# An antibody interface on an archaeal AIG2-like protein

An arginine on one of the target's helices was the landmark of this site. In the starting model, aromatic rings from the antibody's heavy chain lay against it, and it formed a hydrogen bond with that chain's backbone. The target was an archaeal gamma-glutamylcyclotransferase AIG2-like domain-containing protein, and the binder was an antibody Fv, a pair of heavy and light variable domains.

Target sequence: MADLVFVYGTLTDDEQVATLLDSYRFISDAVCTGLRRVDGRYPTLVPGESVTGRLLETDEIDRLDRYEGVERGLYHRLPVSLDPPVAATTATTTASVYLAAPNAVGLGSLDRHWPGEGGFADRVDSHLASTTIRPIRENG

Starting design: VH: QVQLVQSGAEVKKPGASVKVSCKASGYTDTDYFIHWVRQAPGQGLEWMGYIEPYDDPAKYNEKFRGKATMTSDTSASTAYMELSSLRSDDTAVYYCARSLTPTLYFDYWGQGTTVTVSS VL: DIVMTQSPSTLSASVGDRVTITCKASQDILGALAWYQQKPGKAPKLLISDADTLQSGVPSRFSGSGSGTEFTLTISSLQPDDFATYFCQQYYLFPLTFGQGTKLEIK

Predicted complex (target, then binder):
């Protein structure tokens, strides 16, 4: 089963992804509205106007999760709406995005960028409900 | 206590091959990646590649693709690196080292294995 | 590949001196930088991660700073145990790369 991921940092580089994954492809460039990039020790996203990235398809999501330290709580992998859907291996209405956890790898204060009530995860989920990824398509 | 214990020094002739082992203990080895790092006499450190704890395929610095073959035996908590078609300029100390993610610092290192290639 | 350039290559100093070693990256690596100490015949020992985070058990006279492309390792009051070779390492992008080393010698 293939997963679709919106990447916005080091994973936008083909050579870097080739050193992490055995099977993948880049579908297209994309724009995520509702989030912006910030750089601490590593790039992450916070609420903002937009960020340009790429859509990456792979059946090796577990390798990406290990690279991003998901099990250790460094980054979270969360779904974001994809509109229009991408007709890659499967038509999907969401793409996953990796977001740094508060205080992960020296990114303290990220928690305060996310508005709302409740814990960090709930506030992020509420904001992502209004966030959309849109593929950038070329003529042809 | 975290330890990476490597196999002993090797003296080889040009054209031979050598397989260095790195046995992990004192931690859950499947939570960490094992990297190999080379240090030629009187020189700096060169990253050679890494192996994922749950997967046989290693990932290589392109410079060492075809020279080094990295494998692991998770049941024995041991990583291996084989160097083929040895030349005199393969003479170096070879270290294993661990990291939590593939692009990170190395918190623990093996003691190093000296490989000497001479006629 | 990201080239890590250390300066100086060799540094002569006396016990009690304050010494500074620099590491320059050929491109922005944010804060993804570590410092290691290596004594003859021994493996490198991690001193500092993330440019400025001192590792457990490392004396407080060691400190790191910098971000982007320029980083420093400082030893505030040099002790006899500190004469060694020091390496920086970037872990922002593959391939992982090290500086060429700085040998700290007794004057």
């Amino acid at each position: 089963m293939a997963d679709l991921v919106f990447v916005y940092g080091t994973l936008t580089d083909d050579e870097q992804v080739a050193t992490l994954l055995d099977s993948y492809r880049f579908i297209s460039d994309a724009v995520c509205t509702g989030l912006r990039r910030v750089d601490g020790r590593y790039p992450t996203l916070v609420p903002g106007e937009s960020v340009t990235g790429r859509l990456l398809e792979t059946d090796e999501i577990d390798r990406l999760d290990r690279y991003e330290g998901v099990e250790r709580g460094l980054y979270h992998r969360l779904p974001v709406s994809l509109d229009p859907p991408v007709a890659a291996t499967t038509a999907t209405t969401t793409a996953s995005v990796y977001l740094a956890a508060p205080n992960a790898v020296g990114l303290g204060s990220l928690d305060r960028h996310w508005p709302g009530e409740g814990g960090f995860a709930d506030r992020v989920d509420s904001h992502l409900a209004s966030t959309t990824i849109r593929p950038i398509r070329e003529n042809g | 206590q975290v330890q990476l214990v490597q196999s002993g020094a090797e003296v080889k002739k040009p054209g031979a091959s050598v397989k260095v082992s790195c046995k992990a203990s004192g931690y859950t080895d499947t939570d960490y990646f094992i990297h190999w790092v080379r240090q030629a006499p009187g020189q700096g450190l060169e990253w050679m590649g890494y192996i994922e704890p749950y997967d046989d395929p290693a990932k290589y610095n392109e410079k060492f693709r075809g020279k080094a073959t990295m494998t692991s035996d998770t049941s024995a908590s041991t990583a291996y690196m084989e160097l083929s078609s040895l030349r005199s300029d393969d003479t170096a100390v070879y270290y294993c080292a661990r990291s939590l993610t593939p692009t990170l610092y190395f918190d623990y290192w093996g003691q190093g294995t000296t490989v000497t290639v001479s006629s | 590949d990201i080239v890590m350039t250390q300066s100086p290559s060799t540094l002569s100093a006396s016990v009690g001196d304050r010494v500074t070693i620099t590491c320059k990256a050929s491109q922005d690596i944010l804060g993804a930088l570590a410092w290691y100490q290596q004594k003859p015949g021994k493996a490198p020992k991690l001193l500092i991660s993330d440019a400025d985070t001192l590792q457990s058990g490392v004396p407080s006279r060691f400190s790191g700073s910098g971000s982007g492309t320029e980083f420093t390792l400082t030893i505030s009051s040099l002790q006899p145990d500190d004469f060694a070779t020091y390496f920086c390492q970037q872990y922002y992008l593959f391939p992982l790369t090290f500086g060429q080393g700085t040998k700290l010698e007794i004057k």

Every structure and outcome described here was computed from models of the interface, and none was measured. Binder residues are marked heavy or light, and all others belong to the target. Numbering runs sequentially along each chain and follows no antibody scheme. Each round was made from, and compared with, the working design, meaning the best variant up to that point.

At the start, heavy CDR1 and CDR2 met the landmark arginine, target R66, and heavy CDR2 also reached R63 and the stretch from A18 to D22. Heavy CDR3 lay against target L20, Y67 and R72. The light chain covered the region from target D39 to P43, along with T10, Q16, T19 and L20.

## The light-chain loops

Round 1 made the substitution light G31Y and gave a predicted gain. The glycine, in light CDR1, had only grazed target G40 and R41, whereas the tyrosine rested against both. Light D50 lost its own contact with R41. A flat ring can cover the exposed backbone of a glycine and lie along an arginine side chain, so the tyrosine probably filled space that had been unused. Light Y31 entered the working design.

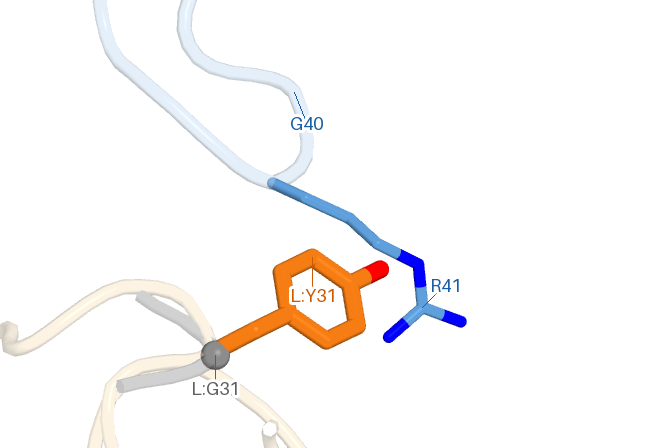
Light G31Y beside target G40 and R41, with the old side chain in gray, the new one in orange and target residues in blue. Dashes in these pictures mark polar contacts in a single prediction; a bond that most other predictions lack is treated as absent in the text.

In round 2, light F94W was predicted to destabilize the complex severely. This CDR3 phenylalanine had nestled against target Q16, T19 and L20 while its backbone formed a hydrogen bond to Q16. The tryptophan variant could not be placed reliably on the target, so its contacts were unknown. One plausible reading is that the larger ring did not fit where the backbone already lay so close to the helix. Light F94 stayed.

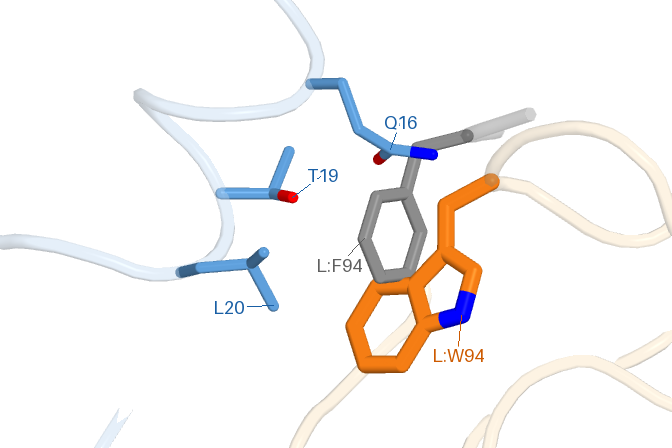
Light F94W with target Q16, T19 and L20.

## Heavy CDR1 and CDR2, around target R63 and R66

Heavy P57F, in round 3, was predicted to stabilize the complex. The CDR2 proline had made only glancing contact with target D22 and R63, but the phenylalanine lay across L20, L21, D22 and R63. Leucines and the carbon portions of charged side chains offer a nonpolar surface that a broad ring can bury.

The nearby charges may have helped too. Heavy E52 regained a salt bridge with target R63 that had been present in the starting model, and heavy K59 no longer held its positive charge close to that arginine. Heavy F57 was carried forward.

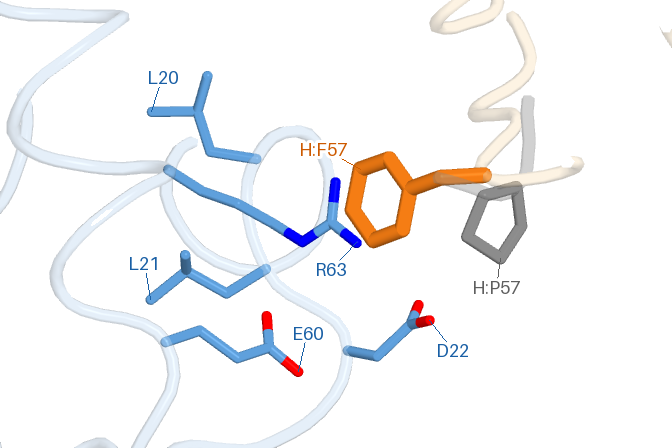
Heavy P57F among target L20, L21, D22, E60 and R63.

Round 4 paired heavy F57L with light L30S, and the result was a predicted loss. Heavy L57 still touched target R63 but no longer reached L20, L21 or D22. In light CDR1, the serine traded the leucine's packing against target D39 and P43 for a hydrogen bond to the backbone of G40. Heavy D55 also gained a salt bridge with target R66. The new polar contacts apparently did not repay the lost packing, although the cost could not be divided between the two substitutions. Neither was kept.

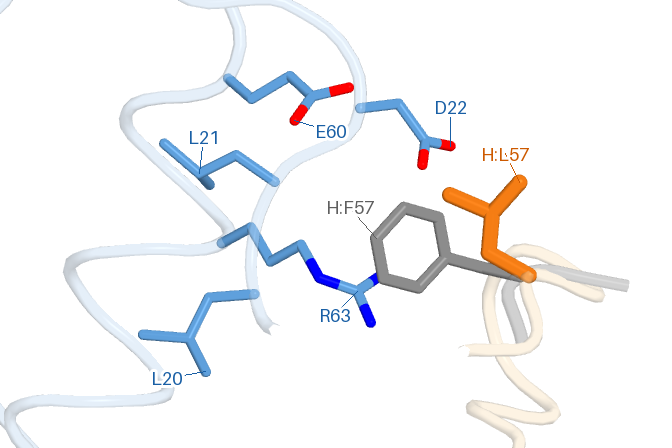
Heavy F57L next to target L20, L21, D22 and R63.

Round 5 tried heavy F33W, which left predicted stability essentially unchanged. At this CDR1 position, both rings leaned on target R66. Either aromatic face can suit an arginine, and the larger one found no additional partner here. The working design retained heavy F33.

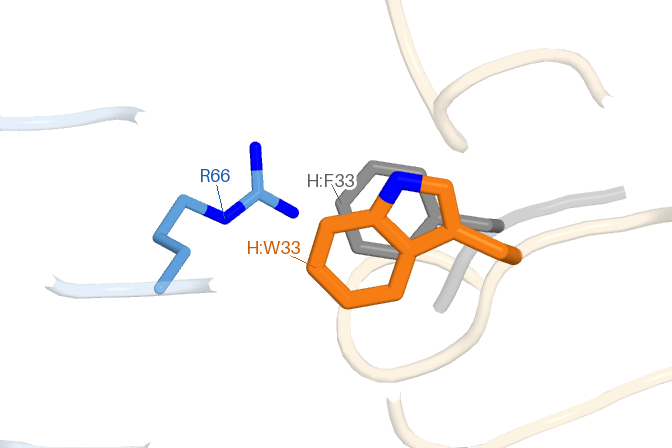
Heavy F33W against target R66.

## Nonpolar contacts across both chains

Round 6 combined heavy L100Q, light Y31F and light F94V, for a large predicted loss. Beforehand, heavy L100 in CDR3 had touched target R72, light Y31 had covered G40 and R41, and light F94 had sat on the helix bearing Q16. The variant yielded no trustworthy bound structure and was set aside. Valine is much shorter than phenylalanine, so together with round 2 the result suggested a narrow size preference at light 94. However, the more polar heavy Q100 or the missing hydroxyl at light 31 could also have contributed.

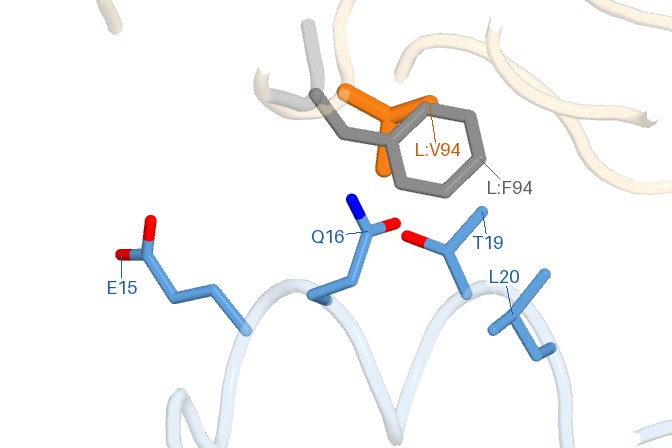
Light F94V facing target E15, Q16, T19 and L20.

Heavy F33W, heavy D56S and light L30R came together in round 7 and were predicted to destabilize the complex greatly. With the binding orientation uncertain, only the earlier contacts offered clues. Heavy F33W had been neutral alone, and heavy D56 in CDR2 had no consistent partner on the target. Light L30 had rested on target D39 and P43, near R41, where a long, positively charged arginine might have been crowded or repelled. An effect of the serine on loop shape was also possible. The working design did not change.

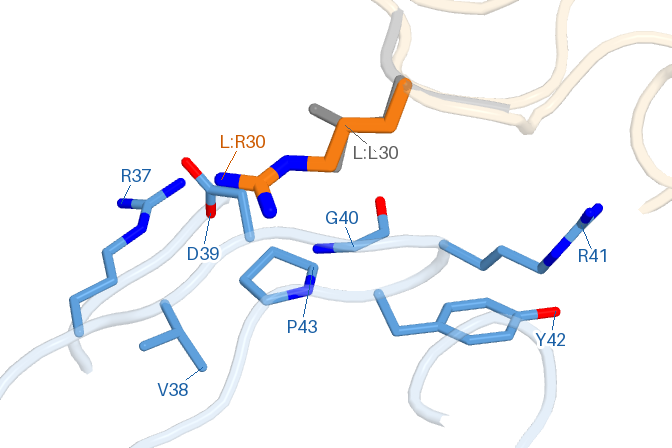
Light L30R, overlaid on the earlier design's pose, along target R37 to P43.

A large predicted loss followed heavy F33M and heavy F57M in round 8. These substitutions removed both the ring against target R66 and the ring spanning L20, L21, D22 and R63, and no dependable arrangement of the complex emerged. Methionine is hydrophobic but narrow and flexible, so flat shape may have mattered at one or both positions. Both phenylalanines stayed.

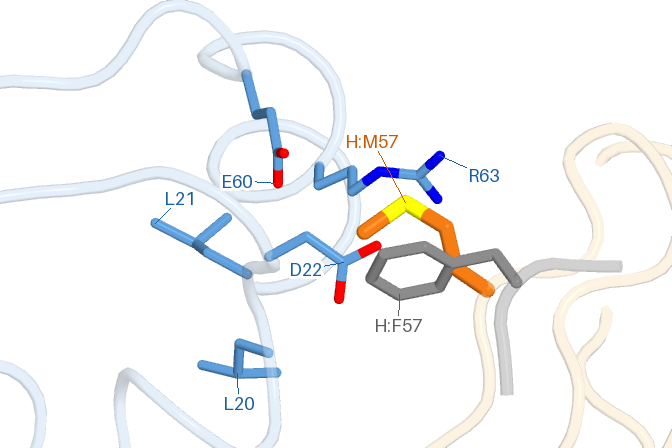
Heavy F57M, superimposed on the earlier design's pose, near target L20, L21, D22 and R63.

Round 9 introduced heavy F57D, light L30I and light Y92L, and predicted stability fell sharply. The model was too uncertain to show new contacts. Aspartate at heavy 57 would have put a negative charge beside target L20, L21 and the acidic D22, probably a poor exchange even with R63 nearby. The light substitutions also reshaped the side chain on target D39 and P43 and removed the CDR3 ring on T10, so no single cause could be assigned. All were dropped.

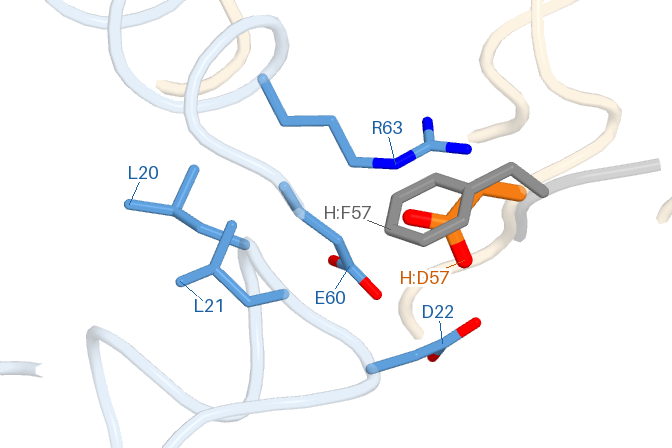
Heavy F57D, placed on the earlier design's pose, with target L20, L21, D22, E60 and R63.

## Heavy CDR3 and the surface around target Y67

In round 10, heavy F33W with heavy T103P produced a predicted gain. The ring at heavy 33 now met target L20 in place of R66. Heavy T103 had lain against target Y67, whereas the proline only brushed Y42. Around them, heavy T101 gained a hydrogen bond to the backbone of target R66, heavy D55 formed a salt bridge with R66, and heavy K59 settled against L21. Heavy L100 lost its packing with target R72, as did heavy P102 with L20.

Because the tryptophan alone had been neutral in round 5, the gain seemed to need the proline, by itself or in partnership with that ring. Proline restricts the backbone and may have held CDR3 in a shape that served its neighbors. Both substitutions joined the working design.

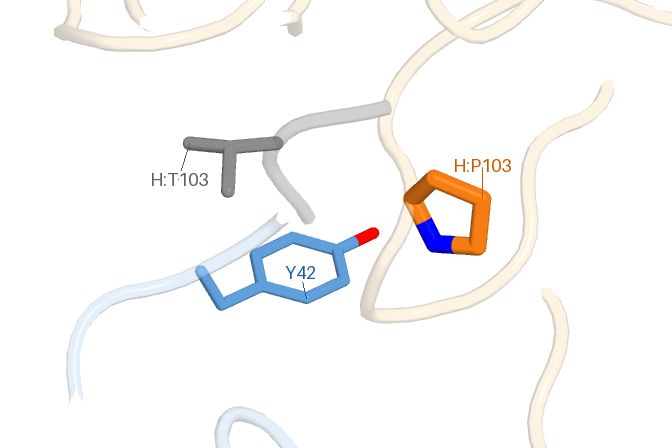
Heavy T103P near target Y42, with the old binder overlaid on the new pose.

Round 11 brought heavy E52D, heavy T101Q and heavy P102I, which together were predicted to stabilize the complex. Heavy E52 had formed salt bridges with target R63 and R66, and the shorter aspartate kept only the one to R66. At heavy 101, hydrogen bonds involving target R66 and R72 gave way to glutamine packing along R66 and Y67. Heavy P102 had touched target Y67 and E68, while the isoleucine reached Y42, E68 and L74 and preserved the hydrogen bond from its own backbone to R72.

Elsewhere, heavy Y54 came to rest on target R66, heavy D55 lost its bridge to R66, and heavy K59 stopped packing against L21. Fuller nonpolar contact by CDR3 was a reasonable explanation, although no substitution was tested alone. All three were carried forward.

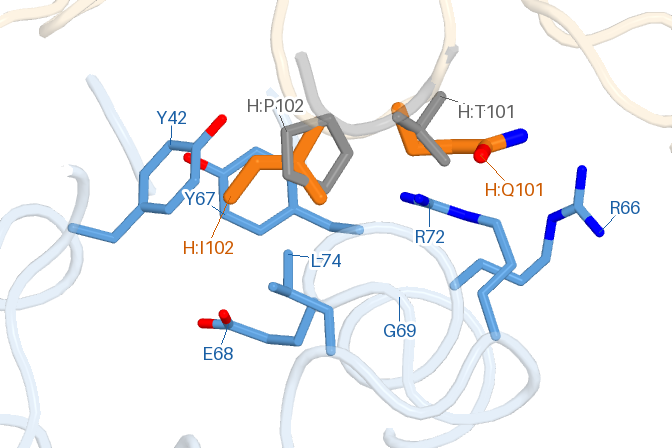
Heavy P102I and heavy T101Q with target Y42, R66, Y67, E68, R72 and L74.

Heavy F57N, heavy I102P and light Q55E made up round 12 and led to a predicted loss. The asparagine touched target R63 and formed a hydrogen bond with it, but gave up L20, L21 and D22. The restored proline kept the backbone bond to target R72 and contacted Y67 in place of Y42, E68 and L74. Light 55, in CDR2, had no lasting target contact in either form.

Heavy K59 also exchanged its hydrogen bonds to the backbone of target A18 and L21 for packing against L20 and L21, and its charge came close to R63. Heavy Q101 lost target Y67. The loss probably reflected a poorer fit in one or both heavy loops, and the working design stood.

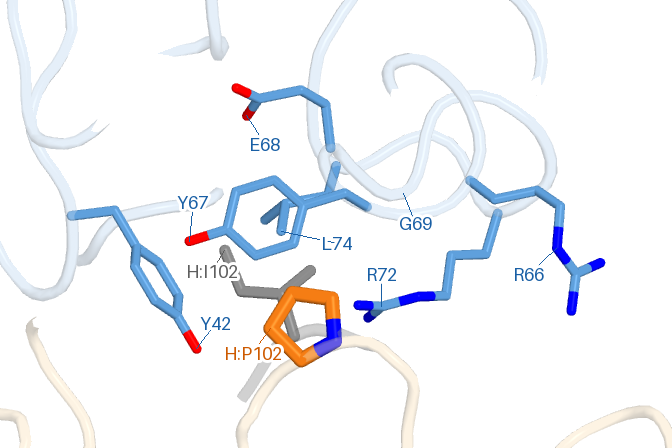
Heavy I102P among target Y42, Y67, E68, R72 and L74.

## Acidic contacts and the flanking loops

Round 13 joined heavy D52Y, heavy P103A and light L30H, a set predicted to destabilize the complex strongly. No reliable binding geometry was found. The tyrosine removed the charge that had paired with target R66, the alanine may have loosened CDR3 where the proline skimmed Y42, and the histidine put a polar ring where leucine had met D39 and P43. Any of these could have mattered, and none was adopted.

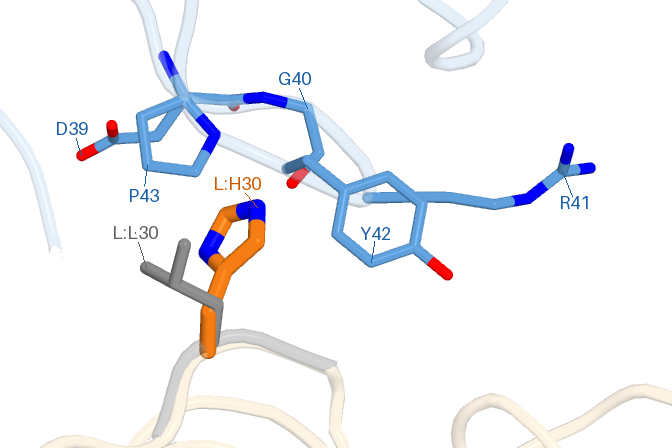
Light L30H, overlaid on the earlier design's pose, beside target D39 to P43.

With heavy T30R, heavy D55G and heavy F57L, round 14 gave a steep predicted loss. In the working design, the backbone of heavy T30 bonded to target R66, heavy D55 formed a salt bridge with R63, and heavy F57 covered the patch around L21. The variant's own contacts could not be established. Adding a positive charge and removing a negative one near the target's arginines was probably unfavorable, and leucine at heavy 57 had shown a shorter reach in round 4. The variant was discarded.

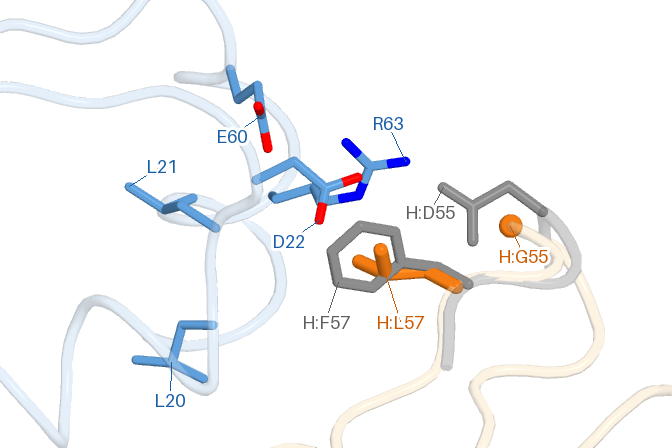
Heavy F57L and heavy D55G, set on the earlier design's pose, with target L20, L21, D22, E60 and R63.

Round 15 tested heavy L104D, light L93I and light F94V, and the predicted loss was large. Heavy L104 had only just reached target Y67, while light L93 had lain against T10, D13 and Q16, and light F94 against Q16, T19 and L20. The variant's position on the target remained unresolved. Adjacent side chains that branch close to the backbone may have fitted this surface badly, or the new charge may have disturbed heavy CDR3. The substitutions were not kept.

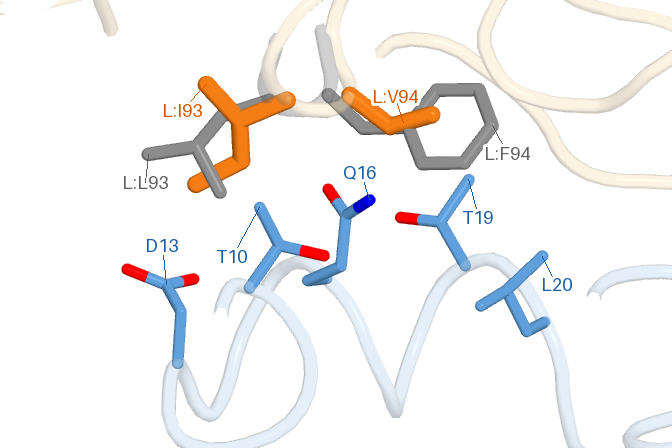
Light F94V and light L93I, superimposed on the earlier design's pose, with target T10, D13, Q16, T19 and L20.

## The whole interface

The best design overall was the one from round 11, carrying light G31Y and heavy F33W, E52D, P57F, T101Q, P102I and T103P. It showed a large predicted gain over the start, and its interface was modelled with confidence.

Final design: VH: QVQLVQSGAEVKKPGASVKVSCKASGYTDTDYWIHWVRQAPGQGLEWMGYIDPYDDFAKYNEKFRGKATMTSDTSASTAYMELSSLRSDDTAVYYCARSLQIPLYFDYWGQGTTVTVSS VL: DIVMTQSPSTLSASVGDRVTITCKASQDILYALAWYQQKPGKAPKLLISDADTLQSGVPSRFSGSGSGTEFTLTISSLQPDDFATYFCQQYYLFPLTFGQGTKLEIK

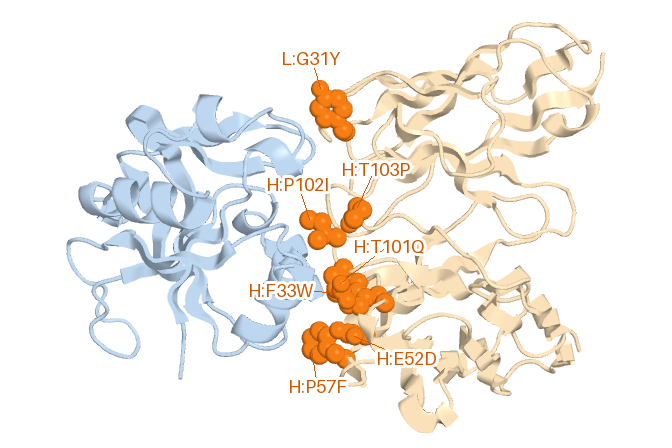
The final complex, with the target in pale blue, the binder in pale orange and side chains that differ from the start as orange spheres.

Against this target, the predictions favored well-fitted aromatic rings: tyrosine at light 31 over target G40 and R41, phenylalanine at heavy 57 across L20, L21, D22 and R63, and phenylalanine at light 94 against Q16, T19 and L20. Single substitutions supported each of these. With support only from combinations, they also favored glutamine, isoleucine and proline at heavy 101 to 103, alongside heavy W33, with the isoleucine reaching target Y42 and L74.

Around that packing, the favored design met target R66 and R63 with acidic heavy D52 and D55, and target D22 with basic heavy K59. It kept leucines at light 30 and 93, and backbone hydrogen bonds from heavy 30, heavy 102 and light 94 to target R66, R72 and Q16, respectively.

The clearest thing to avoid, by these predictions, was tryptophan at light 94. Less certainly, because the substitutions came in groups, they also disfavored valine there, nonaromatic side chains at heavy 57, replacement of light L30, and removal of the negative charges facing target R63 and R66.